Designing a minibinder against a bacterial PIN domain-containing protein

How does a small protein grip a surface where charged side chains, nonpolar groups and exposed backbone lie side by side? Polar groups that give up water need new partners, while nonpolar ones need a close fit. Our target, a bacterial PIN domain-containing protein, poses this problem to a 64-residue minibinder.

Target sequence: MRLLLDTHTFIWYVTNNRKLSLKAQQLINDGNNEVFLSIVSIWEMAIKHSVGKLRFELPFELFMKRQLKVNDFQLLNIKVDHLVIVANLPLHHRDPFDRLIIAQAIAEKIPVVGTDEIFDLYPIERLW

Starting binder: QKLSDYTNLELAEMVKERVKENEGATASRIRVKGLHDDGSVDATYVVREDGEVRNVSATVQVLQ

Folding the sequences together gives this model.
Amino acid sequence: MRLLLDTHTFIWYVTNNRKLSLKAQQLINDGNNEVFLSIVSIWEMAIKHSVGKLRFELPFELFMKRQLKVNDFQLLNIKVDHLVIVANLPLHHRDPFDRLIIAQAIAEKIPVVGTDEIFDLYPIERLW
Amino acid sequence: QKLSDYTNLELAEMVKERVKENEGATASRIRVKGLHDDGSVDATYVVREDGEVRNVSATVQVLQ
């Protein structure tokens, strides 16, 4: 199946954080699944890194490039159709990064791997 | 040099390199689960080859 990671799920996976659920770990590690990371998540991490709220053990560029390569995650780019969905998205979630990830999940019909239960208020499937 | 001196990312890259060298295969989604004093690691990873997918659990010699 195709899977879209939310930002925290990606961070917990690549840092071996125990906050990653067993189900999320099994889904991501199953080679029969195509795993997508949104460019929106990279943008969120870049912003947080630039303001000192997120640090990795390597420079940001090197960490991201090496992690994407070693995990074989596919990048999901932003399309205008995604932005149109965001513009009309009900205001249950207020985080602009998560709202765009939700819009991508709706448009592309991909389940989201993430712990945020607010995602369940939208017409998407959430796995955790 | 000891395996414990490497980061998780470095260990995953070493496993990827060794699998390529030993099997001609490209490993991804590599999880290092254990380190051994002989320079090997316990790992799980995915191999894609000729349209087939293999989920692998193996001990990989990464230091010599």

Every structure and outcome here is computed by a model, and none is measured. Each mutant is compared with the parent sequence, the best design so far. Residues belong to the binder unless marked as the target's.

Problem: What does T7→S + S28→F do, in a loop and the first strand?

Solution: Predicted affinity is about the same, so the parent sequence stays. S7 hydrogen-bonds to target E57, which threonine rested against, and F28 lies against target D72 as serine did. N55 loses its hydrogen bond to target D30, perhaps offsetting any gain.

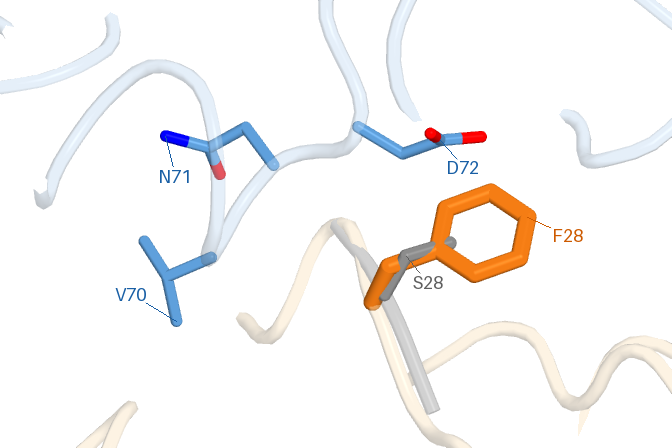
S28→F beside target V70, N71 and D72, with the old side chain gray, the new one orange and target residues blue. These views use one predicted model apiece and draw its polar contacts as dashes; a bond that most other predictions lack is treated as absent in the text.

Problem: How does R31→Q + V46→A + E49→N fare, in the second and third strands?

Solution: Predicted affinity is higher, and this mutant becomes the parent sequence. R31 hydrogen-bonded to target N16 and the backbone of target Y13; the shorter Q31 bonds to that tyrosine alone. A46 draws back from target G31, and position 49 makes no lasting contact. Loop residue R29 rearranges, reaching target D72 and F73 while giving up other contacts. No single mutation can take the credit.

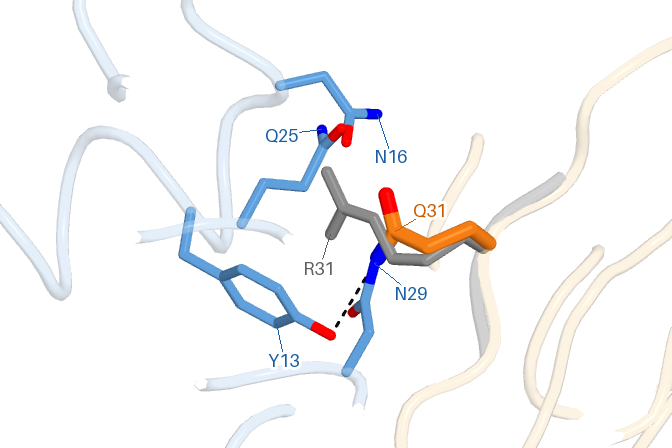
R31→Q with target Y13, N16, Q25 and N29.

Problem: What about S28→Q + R29→Q + Q31→H, in and around that loop?

Solution: The combination is predicted to be harmful and is dropped. Q28 and H31 hydrogen-bond to target D72 and Q25, respectively, but position 31 leaves target Y13. Q29 lacks arginine's bonds to the backbone of target N71 and D72, plausibly because it is shorter and uncharged.

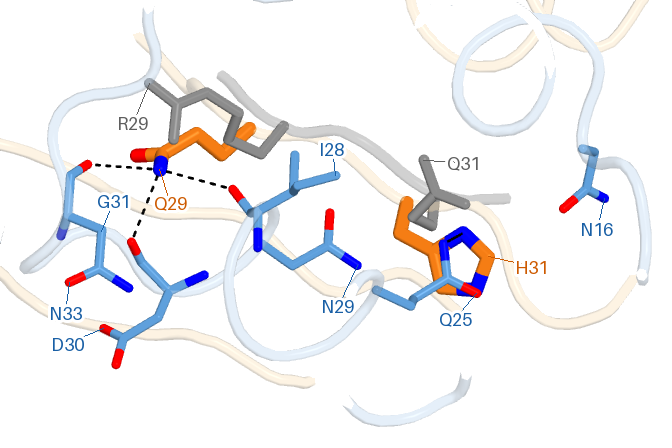
R29→Q + Q31→H with target residues including Q25, I28, D30 and N33.

Problem: What follows from K16→L + R29→L + Q31→F, which adds nonpolar side chains to the helix, loop and second strand?

Solution: Predicted affinity is far lower, and the model cannot place this mutant reliably. Leucine cannot donate arginine's side-chain hydrogen bonds, a likely cost, though the other mutations may contribute.

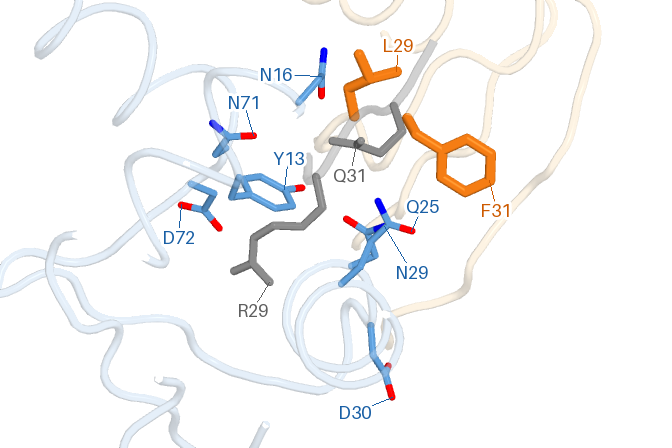
R29→L + Q31→F laid onto the parent's pose, near target Y13, N29, N71 and D72.

Problem: How does S28→F + S57→E compare, in the first and fourth strands?

Solution: The pair is predicted to be helpful and is carried forward. Where serine only grazed the surface, F28 lies against target G31 and D72, and R48 gains a salt bridge to that aspartate. Binder position 57 makes no steady contact. The ring may suit the exposed glycine, but it appeared earlier without a net gain, so context seems to matter.

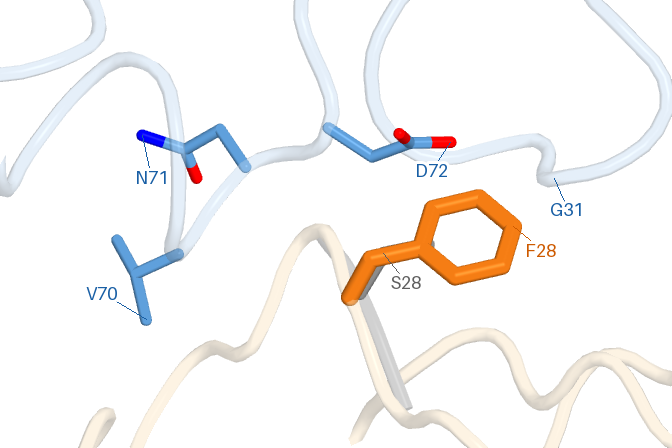
S28→F with target G31, V70, N71 and D72.

Problem: What happens with the loop mutations T7→Y + R29→L?

Solution: Predicted affinity is much lower, with no dependable binding arrangement. In the parent, T7 touches target E57, and R29 bonds to the backbone of target I28, N33, N71 and D72. Suspicion again falls on losing arginine, although that change is not isolated.

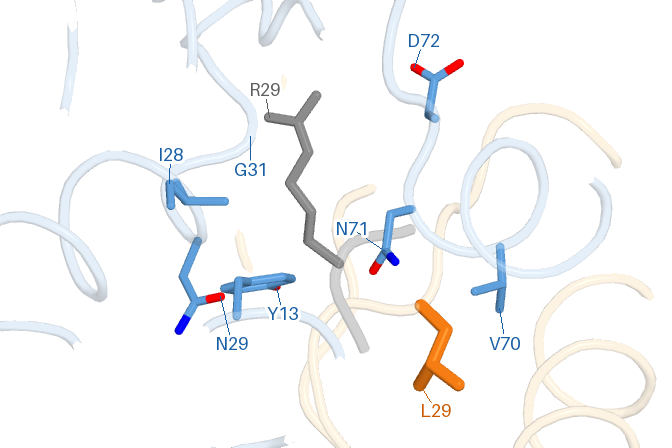
R29→L laid onto the parent's pose, near target I28, N29, N71 and D72.

Problem: Where does N8→H + L9→A + T44→S lead, in the helix and third strand?

Solution: It is predicted to be very harmful. H8 meets target N16 and S44 skims target N29, but A9 loses leucine's contacts with target R66 and V70. E13 and K16 also leave that valine, suggesting that the helix loses its nonpolar footing.

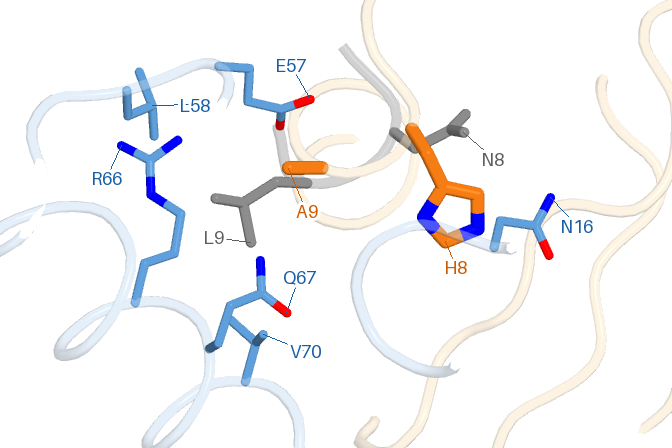
L9→A + N8→H with target residues including N16, E57, R66 and V70.

Problem: What do you expect from K16→A + A46→S, also in the helix and third strand?

Solution: The pair is predicted to be harmless but brings no gain, and is not kept. S46 hydrogen-bonds to the backbone of target N29 and G31. Meanwhile, position 16 releases target V70 and R29 loses contacts at target I28 and N29, so the effects may cancel.

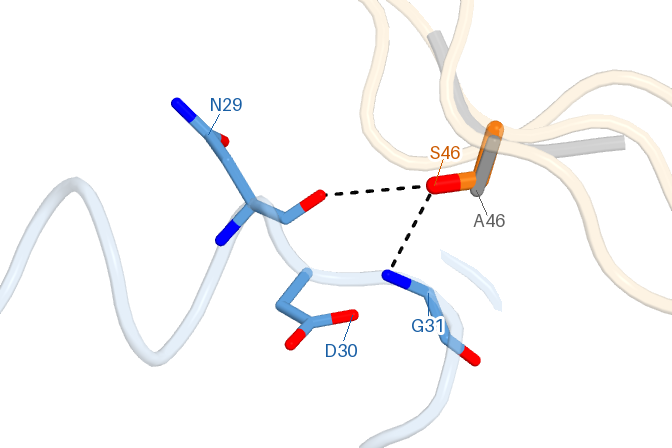
A46→S with target N29, D30 and G31.

Problem: How does A12→V + F28→R + I30→W fare, across the helix, first strand and loop?

Solution: Predicted affinity is far lower, and the modelled placement is uncertain. A12 and I30 sat at the edge of contact with target V70, so larger residues may crowd the fold or interface. The ring against target G31 and D72 is also gone.

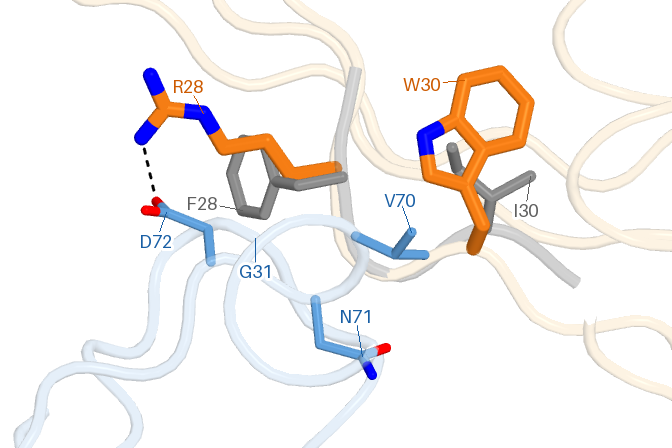
F28→R + I30→W with target G31, V70, N71 and D72.

Problem: What does T7→S + L9→D do at the start of the helix?

Solution: Predicted affinity is lower. S7 loses touch with target E57, while D9 brings a negative charge near that glutamate instead of covering target R66 and V70. Repulsion and lost nonpolar contact are both plausible causes.

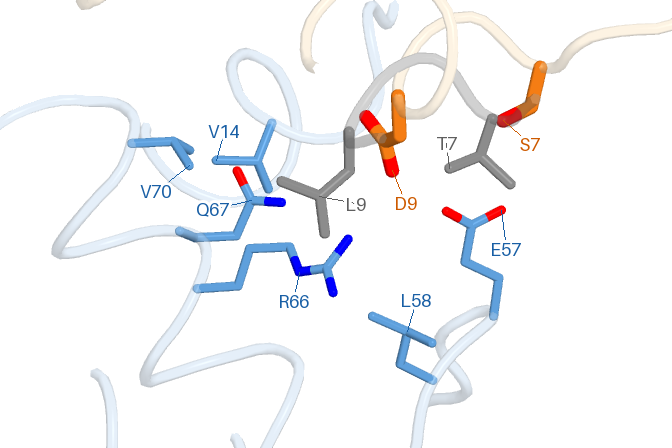
L9→D + T7→S with target residues including E57, R66 and V70.

Problem: And F28→L + R48→Q, in the first and third strands?

Solution: These mutations are predicted to be strongly harmful. L28 still touches target D72 but leaves target G31. The aspartate loses both its salt bridge with R48 and its backbone bond from R29, suggesting that these contacts work together.

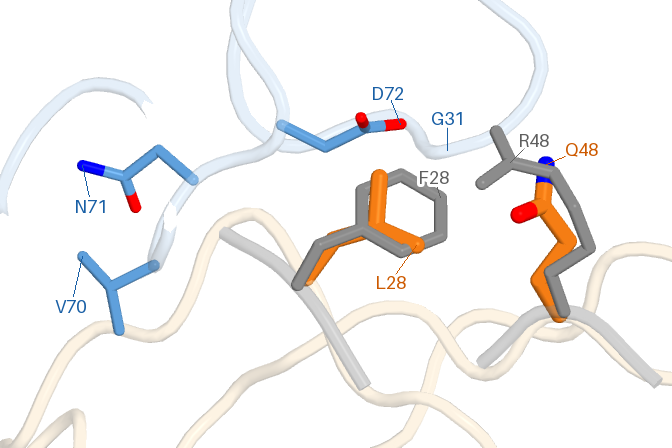
F28→L + R48→Q with target G31, V70, N71 and D72.

Problem: What comes of E13→Y + A46→T, in the helix and third strand?

Solution: This mutant has much lower predicted affinity. Y13 rests against target R66 and V70 but cannot replace glutamate's salt bridge to the arginine, a likely cost. T46 reaches target G31, while R29 fits less closely against target I28 and N29.

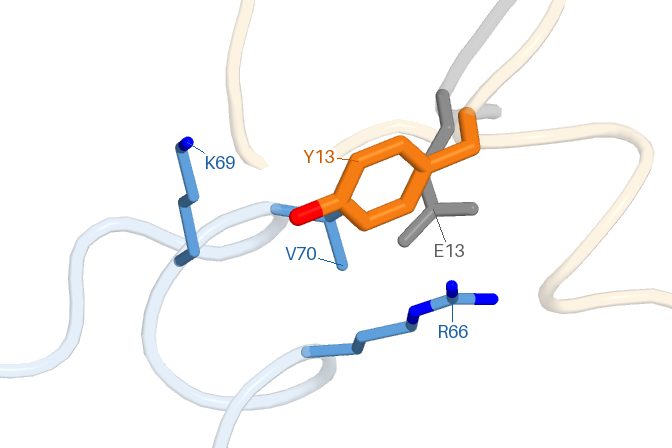
E13→Y with target R66, K69 and V70.

Problem: How does the helix respond to N8→I + E13→K?

Solution: Predicted affinity falls steeply. I8 gains contact with target N16, but K13 puts a positive charge beside target R66, probably turning attraction into repulsion. L9 and K16 also lose target V70.

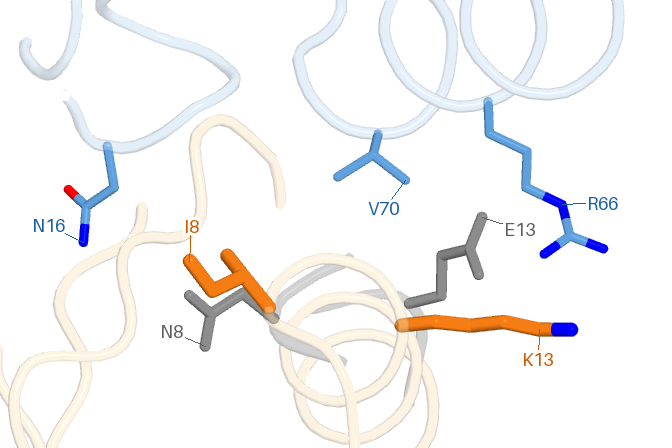
E13→K + N8→I with target N16, R66 and V70.

Problem: What about E13→W + F28→Y + R48→G, spanning helix and strands?

Solution: Together they are predicted to be very harmful. W13 spreads over target R66, K69 and V70, and Y28 adds a hydrogen bond to the backbone of target G31. These gains apparently cannot repay the lost salt bridges to target R66 and D72, and glycine may also loosen the strand.

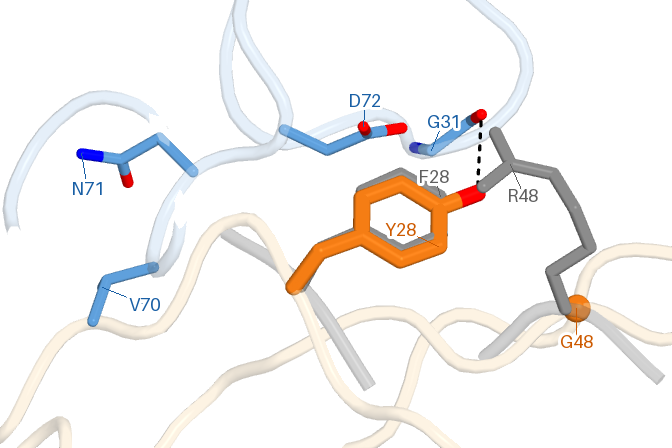
F28→Y + R48→G with target G31, V70, N71 and D72.

Problem: Where does A12→V + A27→W + F28→L take us, in the helix and first strand?

Solution: To far lower predicted affinity. V12 meets target V70, W27 only brushes target D72, and L28 stays against target G31 and D72, adding a backbone hydrogen bond. However, L9 loses target V70 and R29 loses its bond to target N71, so the added bulk may shift the binder.

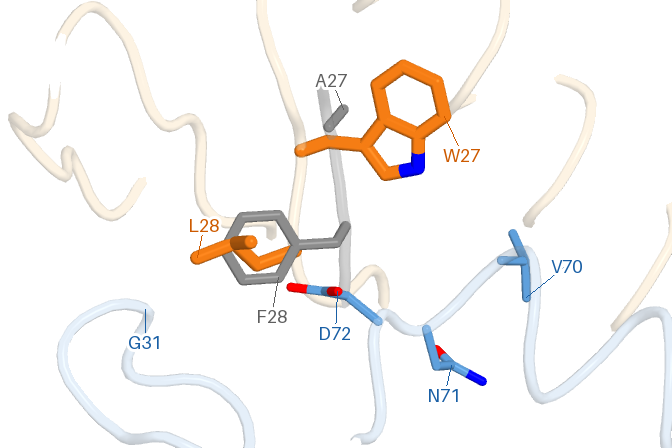
F28→L + A27→W with target G31, V70, N71 and D72.

Problem: What happens when T7→S + K16→A trims the loop and helix together?

Solution: Predicted affinity is higher, and this becomes the parent sequence. S7 eases away from target E57, and A16 gives up lysine's contact with target V70. The contacts do not explain the gain, and each mutation appeared earlier in a neutral pair.

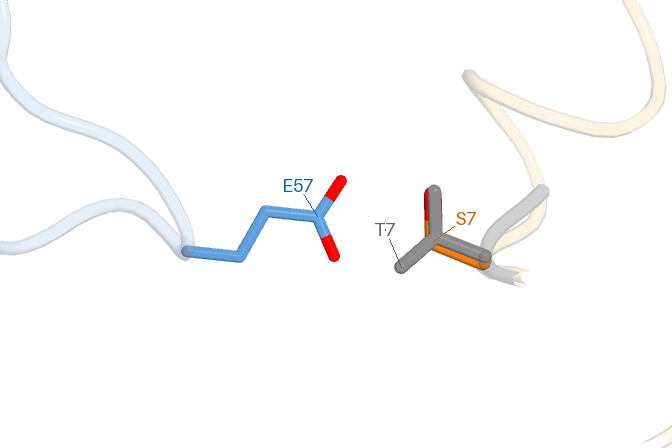
T7→S with target E57.

Problem: How does R29→V + Q31→M fare, in the loop and second strand?

Solution: Predicted affinity is far lower, and no convincing complex emerges. Nonpolar side chains replace those that hydrogen-bonded to the target backbone and to target Y13, which probably explains the loss.

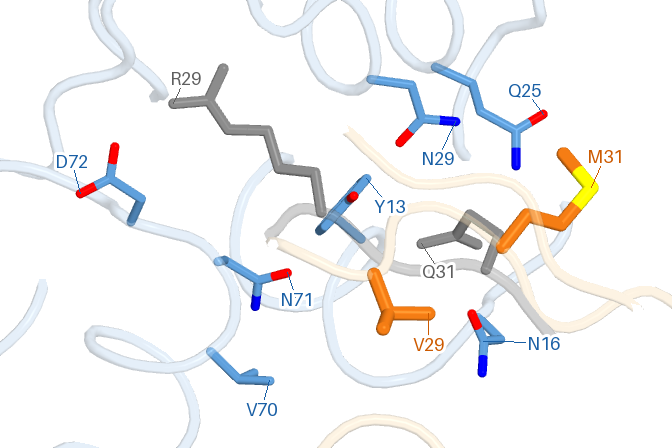
R29→V + Q31→M laid onto the parent's pose, near target Y13, N29, N71 and D72.

The best design carries T7→S + K16→A + S28→F + R31→Q + V46→A + E49→N + S57→E. Its interface is confidently modelled, and its predicted affinity is far higher than the starting binder's.

Final binder: QKLSDYSNLELAEMVAERVKENEGATAFRIQVKGLHDDGSVDATYAVRNDGEVRNVEATVQVLQ

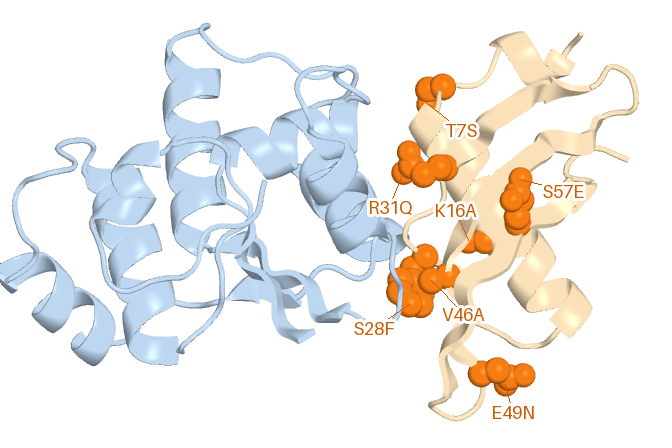
The final complex, with the target pale blue, the binder pale orange and side chains that differ from the start as orange spheres.

So what does this target want? The predictions favor arginine at position 29, reaching the backbone of target I28, D30, N33, N71 and D72. Every mutant replacing it has lower predicted affinity, though none changes it alone. They also favor leucine at 9 against target R66 and V70, and complementary charges, with E13 facing target R66 and R48 facing target D72.

Around these, the favored design has phenylalanine at 28 and valine at 53 against target G31, glutamine at 31 bonding to target Y13, and asparagine at 55 bonding to target D30 and G31. The predictions disfavor combinations that make position 29 nonpolar, put a small or acidic residue at 9, break either salt bridge, or add bulk at 12 together with 27 or 30.